Q: How does a nanobody grip a surface where greasy side chains lie among acidic ones? That is the problem posed by this target, a nuclear transport factor 2 family protein from Nocardioidaceae.

The target sequence is: MTDIEALTARLQRLEDIEAARNMHHVYAEILEEPNAKTVGQLFADDGVLRTPMGDFVGRDDIEGFYAMAFEADTSVKQHLIVNPKVISAEPGLVRLQSYFLYLGRGDDASVIGWGTYDDLIDVSGPDPLFREKTIGIIVGTTLEAGWKKVVQ

The starting nanobody is: QVQLVESGGGVVQPGRSLRLSCAASGSVDSILFTGWYRQAPGKQRELVASIAVKKGKPNYADSVKGRFTISRDNSKNTMYLQMNSLKPEDTAVYYCYAVVKNKDSEDPFFWRLYWGQGTQVTVSS

Co-folded model of the target and the binder:
């Protein structure tokens, strides 16, 4: 049986991908009960977060971003991370591209929107860590306004 | 949509004081909170102090607690940083920032981050 090593490598790759997908569940749960320190612990010590508002480098800087975000947006919110695509899967390191659906119920308005994540996830240790996370924005609206905006 | 202009930086001797100002214009009624970051050469930027516009307790970095005081004059839409007992380690470019409620219905972020141009503070003997 000369294929044992090949099968073992395929199993490891699937386990690495599953660990990376589970990170999306962990991340989404933390955003439901937001805590900037807890989100920061999902990142490598030298991790990078890229956002439309700028890049944040290192765990402390990333915690600062989420602290600002959670204080600025006190809505009851839900992130649904969907359609993950495996871009690459090296041993212990997985890149995923996905969409997120954002639902927010706030004091003044209810909002819905979506954007993108590009995530490089280190799964080599006992707990997966984001090495890089890039947040993109596509569109959003309030439920009151809807997407009926006219654009010529 | 919000413009921030810092002033009050300069060169001072250790132990002296400076007062930085950050004047906000534009959609100032939408400012949720504001504060100061600083960046020394070769170092990562760090939070110095912040204050919520609406009845918030000021927050300070440990390195400045007890020496720096952040305050806001709502009638002038101006935030201040009183810096007492200055040390050479306080030498940096100081940036004010504002977190502003986003009212664009096509933007899923509830807030935006705006930065000033920065003002140099140099503490040297």
């Amino acid at each position: 049986m000369t294929d044992i090593e090949a099968l073992t490598a395929r199993l490891q790759r699937l386990e690495d991908i599953e660990a990376a997908r589970n990170m999306h569940h962990v991340y989404a749960e933390i955003l439901e009960e937001p805590n900037a320190k807890t989100v920061g612990q999902l990142f490598a010590d030298d991790g990078v977060l890229r956002t439309p508002m700028g890049d944040f480098v290192g765990r402390d800087d990333i915690e600062g971003f989420y602290a600002m975000a959670f204080e600025a947006d006190t809505s009851v919110k839900q992130h649904l991370i969907v359609n993950p695509k495996v871009i690459s899967a090296e041993p212990g390191l997985v890149r995923l591209q996905s969409y997120f659906l954002y639902l927010g119920r706030g004091d003044d308005a209810s909002v819905i929107g979506w954007g993108t994540y590009d995530d490089l996830i280190d799964v080599s240790g006992p707990d997966p860590l984001f090495r890089e996370k890039t947040i993109g924005i596509i569109v959003g609206t309030t439920l009151e306004a809807g997407w009926k905006k006219v654009v010529q | 949509q919000v413009q921030l202009v810092e002033s009050g930086g300069g060169v001072v001797q250790p132990g002296r004081s400076l007062r930085l100002s950050c004047a906000a214009s534009g959609s100032v009624d939408s400012i949720l909170f504001t504060g100061w970051y600083r960046q020394a050469p070769g170092k990562q930027r760090e939070l110095v102090a912040s204050i919520a516009v609406k009845k918030g307790k000021p927050n300070y970095a440990d390195s400045v607690k007890g020496r720096f005081t952040i305050s806001r004059d709502n009638s002038k839409n101006t935030m201040y940083l009183q810096m007492n007992s200055l040390k050479p380690e306080d030498t940096a470019v100081y940036y004010c920032y504002a977190v502003v409620k986003n009212k664009d219905s096509e933007d899923p972020f509830f807030w935006r981050l705006y930065w000033g141009q920065g003002t140099q503070v140099t503490v040297s003997s």

A: It must cover the nonpolar patches while giving nearby polar groups suitable partners. Initially, its CDR3 loop lies against target M53, M68 and Y102, while its framework R45 pairs with target D61. Numbering runs sequentially along each chain, without an antibody scheme. All structures and outcomes here come from computational prediction rather than measurement.

Q: The first trial swaps binder D to N at position 107, P to V at 108 and F to G at 110. What happens?

A: Predicted binding is weaker. Binder P108 originally touches target V139, and F110 meets target Y102 and V111. The variant cannot be placed reliably, but losing a rigid proline and an aromatic ring may loosen CDR3.

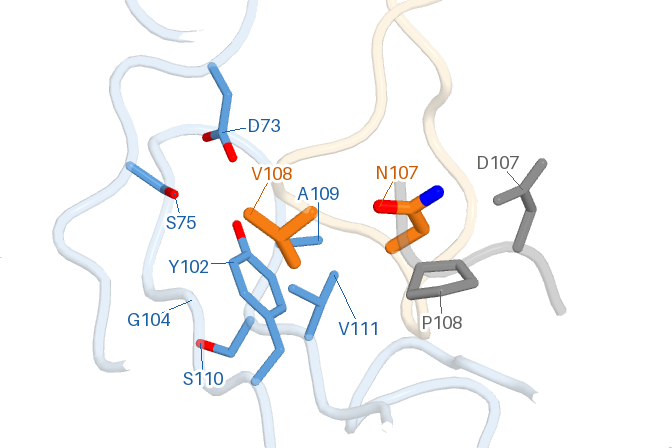
P to V at 108 and D to N at 107, overlaid on the earlier pose near target Y102 and V111, with old side chains gray, new ones orange and target residues blue. Throughout, dashed lines are the polar contacts of just the one model drawn; the text goes by what most predictions agree on, which may be fewer bonds.

Q: What about F to Y at position 33, S to V at 105, W to I at 111 and R to A at 112?

A: These also weaken predicted binding. Binder F33 and W111 both cover the target helix around M68 and A72. With no dependable structure for the variant, the cause is unclear.

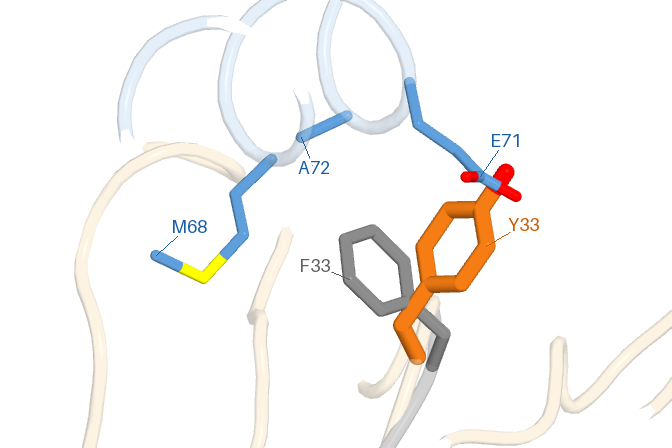
F to Y at 33, overlaid on the earlier pose beside target M68, E71 and A72.

Q: And F to V at position 33 alone?

A: Predicted binding is far stronger, making this the best design so far. In CDR1, the valine keeps target E71 and A72 but releases M68, and the binder shifts. Its framework Y37 gains hydrogen bonds to the backbone of target D61 and F65, although some CDR3 contacts go. The bulky ring may have obstructed this seating.

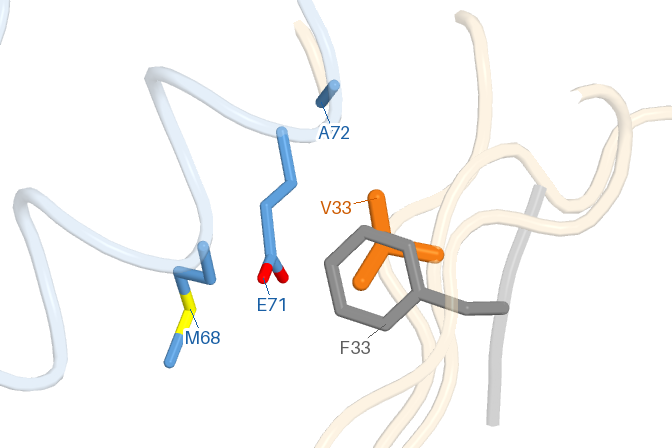
F to V at 33, with target M68, E71 and A72.

Q: What follows from K to R at positions 55 and 57, with W to R at 111?

A: The design is predicted to bind more strongly, and all three swaps carry forward. Binder W111 lay against target M53, A69, A72 and D73; arginine keeps A72 and hydrogen-bonds to its backbone. In CDR2, R55 has no lasting partner and R57 grazes target E71. Arginine may suit these acidic surroundings, but no swap is isolated.

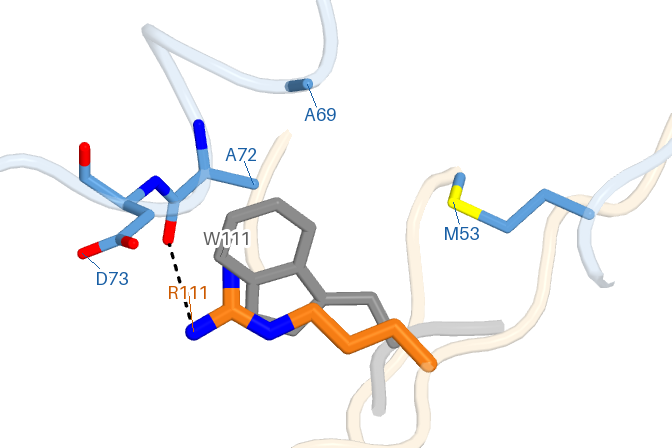
W to R at 111, with target M53, A69, A72 and D73.

Q: Next, Y to I at position 97, F to Y at 109 and F to W at 110?

A: Predicted binding is about the same, so none is kept. Binder I97 still meets target M68, Y109 hydrogen-bonds to target H79, and W110 extends from target I137 to V139 and G140. The salt bridge between binder K54 and target D108 disappears, so gains and losses may cancel.

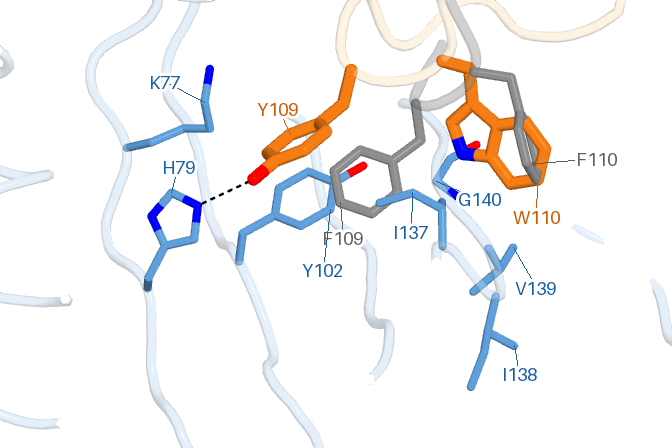
F to Y at 109 and F to W at 110, with target H79, Y102, I137 and V139.

Q: What does D to N at position 107 do by itself?

A: It leaves predicted binding essentially unchanged and is set aside. Both side chains hydrogen-bond to the backbone of target G140, suggesting that this contact needs no negative charge.

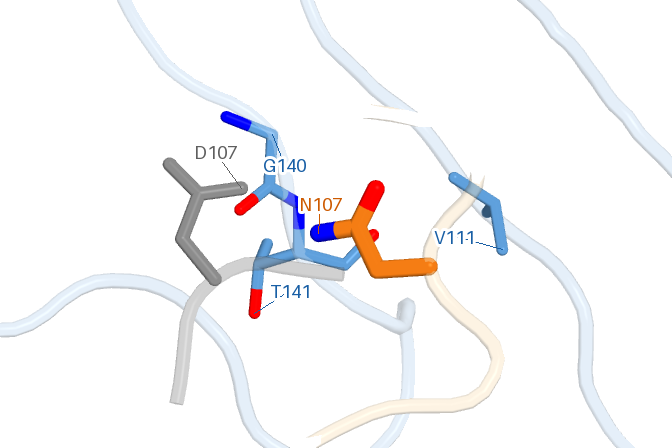
D to N at 107 near target G140 and T141, with the old binder overlaid on the new pose.

Q: How about P to S at position 108, F to A at 110 and R to K at 111?

A: Weaker binding is predicted. Binder S108 trades the proline's contacts with target V111 and T141 for a backbone hydrogen bond to target G140. Binder A110 loses target I137, and K111 lacks the hydrogen bond to target A72. One new bond apparently cannot repay these losses.

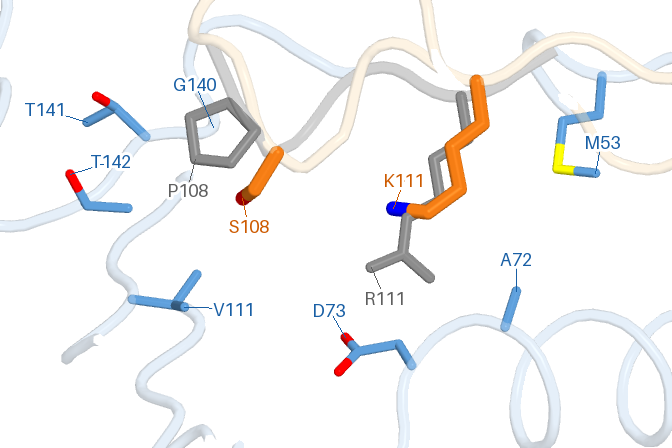
P to S at 108 and R to K at 111, with target A72, V111, G140 and T141.

Q: Suppose we swap R to I at position 57, D to W at 107, F to L at 110 and L to T at 113?

A: Predicted binding becomes much weaker, and the binder's placement is uncertain. Tryptophan may not fit where binder D107 bonded to target G140, and threonine offers less nonpolar surface than L113 gave target M53, F56 and M68.

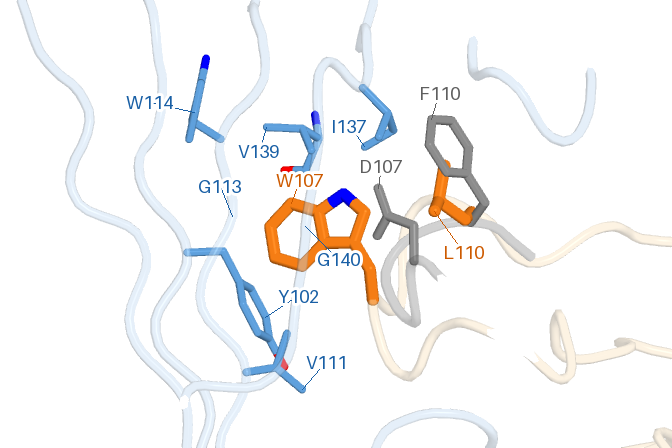
D to W at 107 and F to L at 110, overlaid on the earlier pose near target I137, V139 and G140.

Q: What comes of L to Y at position 32, S to P at 50 and Y to F at 97?

A: The prediction is for far weaker binding. The new residues touch target A72, E71 and M68 respectively, yet binder Y37 loses its bonds to the backbone of target D61 and F65. Proline might distort the binder strand leading into CDR2, though this trial cannot single it out.

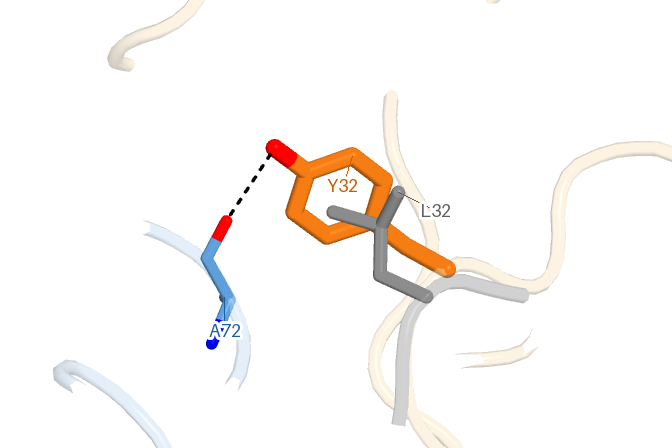
L to Y at 32, beside target A72.

Q: And K to N at position 54, R to M at 112 and L to V at 113?

A: Predicted binding is much weaker here too. Neutral binder N54 loses the salt bridge to target D108, the shorter V113 no longer reaches target F56, and M112 finds no stable partner. Several framework contacts also go, so the damage may be spread out.

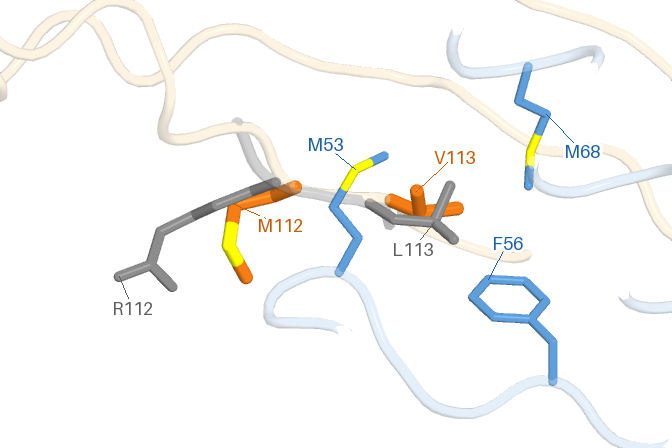
L to V at 113 and R to M at 112, with target M53, F56 and M68.

Q: What about just V to F at position 99?

A: Predicted binding hardly moves, and the swap is not adopted. The ring adds target A69 and A72 to the valine's M53 and M68. However, binder R111 loses its hold on target A72, perhaps offsetting the gain.

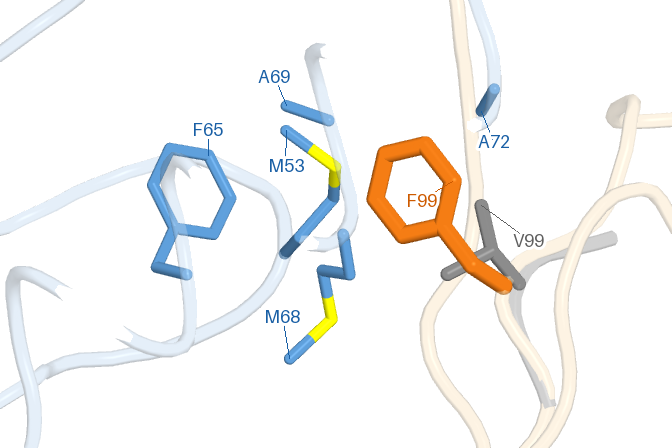
V to F at 99, with target M53, M68, A69 and A72.

Q: How do Y to D at position 97, F to A at 109 and F to Y at 110 fare?

A: They make predicted binding far weaker, leaving no trustworthy arrangement to inspect. Aspartate would put a charge against target M68, and alanine probably cannot fill the space binder F109 occupied among target F100, Y102, W114 and I137.

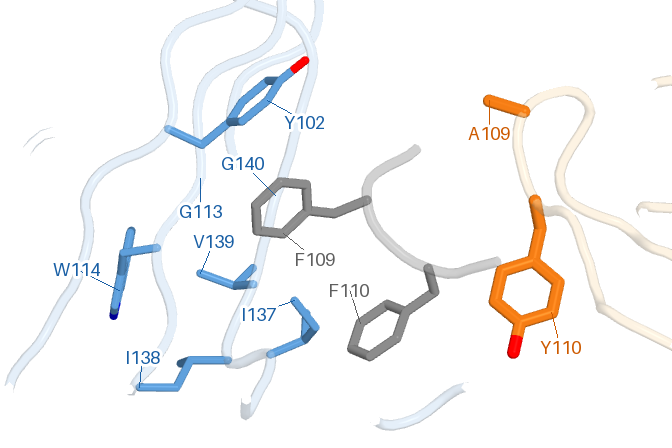
F to A at 109 and F to Y at 110, overlaid on the earlier pose near target Y102, W114 and I137.

Q: And F to M at position 110 alone?

A: There is little change in predicted binding, so phenylalanine stays. Methionine gives up the contact with target I137, which suggests that this contact contributes little.

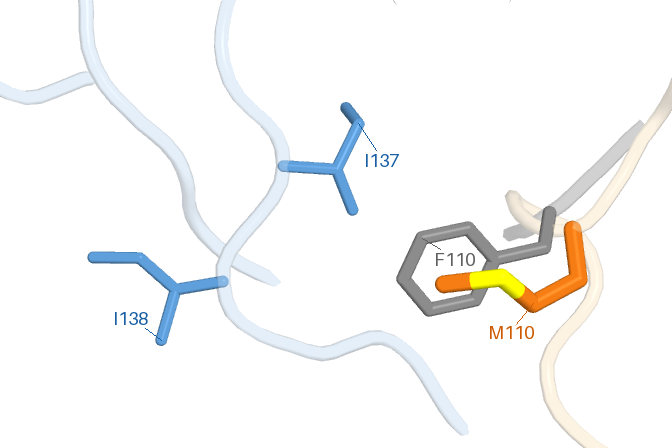
F to M at 110, beside target I137 and I138.

Q: What happens with Y to R at position 97, V to R at 99 and F to Y at 109?

A: Far weaker binding is expected, with no reliably modelled complex. Binder Y109 was tolerated earlier, so suspicion falls on the arginines, which replace residues covering the nonpolar target M53 and M68.

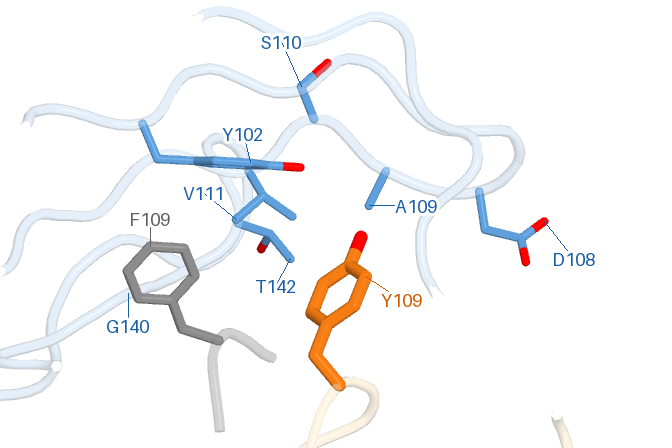
F to Y at 109, overlaid on the earlier pose near target Y102, V111 and G140.

Q: What of L to Q at position 32, P to N at 108 and F to E at 110?

A: Together they weaken predicted binding. Binder Q32 only brushes target A72, N108 loses target V111 and T141, and E110 leaves target I137. Polar side chains seem poor replacements at these largely nonpolar spots.

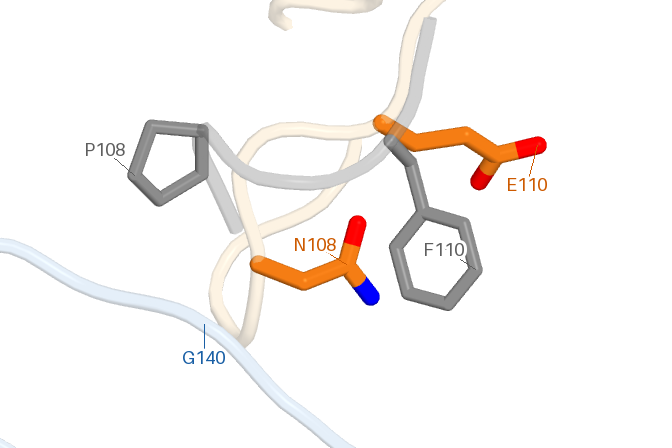
P to N at 108 and F to E at 110 near target G140, with the old binder overlaid on the new pose.

Q: Now V to F at position 99, F to S at 109, F to V at 110 and L to M at 113?

A: Predicted binding is much weaker, and the docking is unresolved. Binder F99 was harmless alone. A plausible culprit is small, polar S109 facing target Y102 and W114, though the other swaps may contribute.

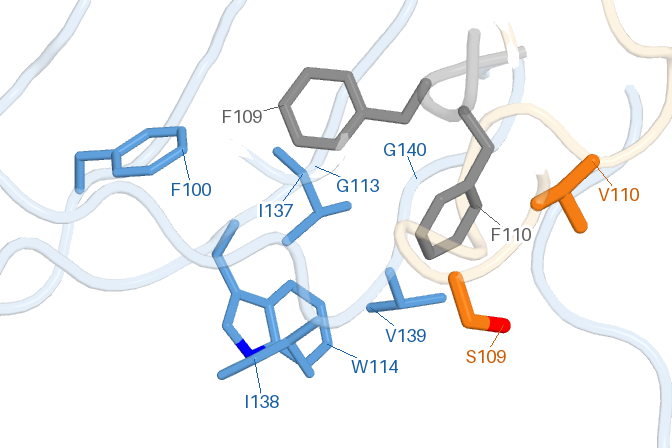
F to S at 109 and F to V at 110, overlaid on the earlier pose near target F100, W114 and I137.

Q: And L to I at position 32, F to V at 110 and R to E at 111?

A: The variant is predicted to bind more weakly. Binder I32 keeps target A72, but V110 loses target I137, and E111 touches target M53 instead of bonding to A72. Glutamate cannot donate that hydrogen bond and may be repelled by nearby target D73.

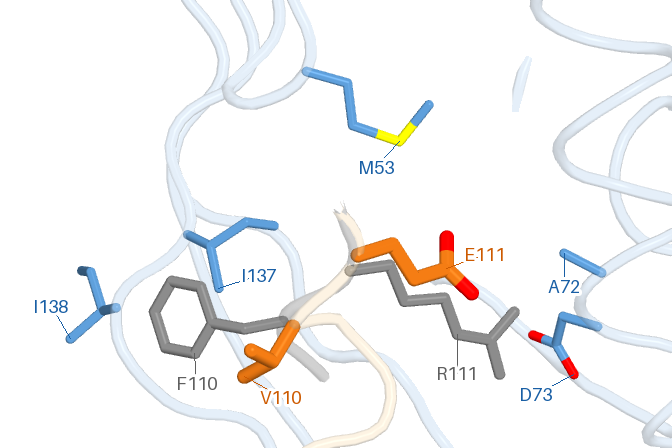
R to E at 111 and F to V at 110, with target M53, A72, D73 and I137.

Q: What about V to F at position 99, E to D at 106, D to N at 107 and F to L at 109?

A: Predicted binding is stronger, and all four are kept. Binder D106 forms a salt bridge with target K148, which glutamate only grazed. Binder L109 nestles against target Y102, V111, G113 and G140, N107 retains the backbone bond, and F99 covers more helix. The swaps at 99 and 107 made little difference alone, pointing to 106, 109 or the combination.

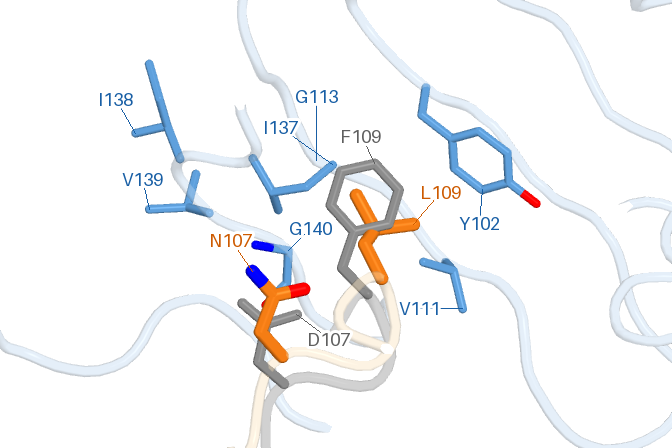
F to L at 109 and D to N at 107, with target Y102, V111, G113 and G140.

Q: Which design is best overall?

A: That last one, with a confidently modelled interface and predicted binding far stronger than at the start.

Its sequence is: QVQLVESGGGVVQPGRSLRLSCAASGSVDSILVTGWYRQAPGKQRELVASIAVKRGRPNYADSVKGRFTISRDNSKNTMYLQMNSLKPEDTAVYYCYAFVKNKDSDNPLFRRLYWGQGTQVTVSS

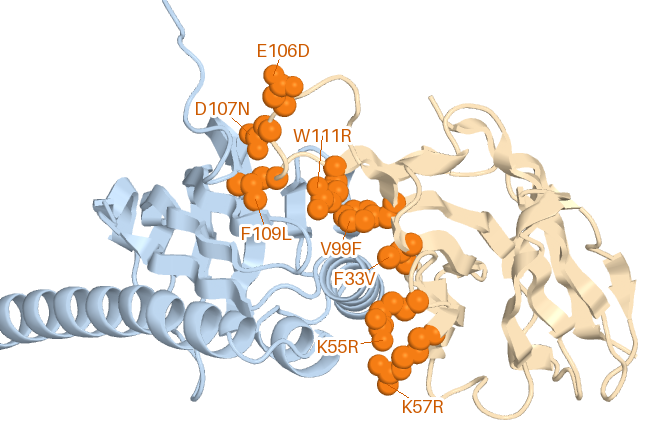
The final complex, with target pale blue, binder pale orange and side chains that differ from the start as orange spheres.

Q: So what does this target want from a binder?

A: The predictions favor a small valine at binder position 33, the clearest single gain, with framework Y37 and R45 engaging the target helix around D61. They favor uncharged, largely nonpolar residues at binder 97, 99 and 113 over target M53, F56 and M68, plus proline at 108 and leucine or an aromatic at 109 against the target's strands. Binder 110 tolerates methionine or tryptophan.

Around this core, the favored design pairs binder K54 with target D108 and binder D106 with target K148, has arginine at 111, and bonds to target G140 through asparagine at 107, where aspartate also serves. On evidence from combined swaps, the predictions disfavor charges at binder 97 or 99, very small residues at 109, glutamate at 111, and replacing P108 or L113.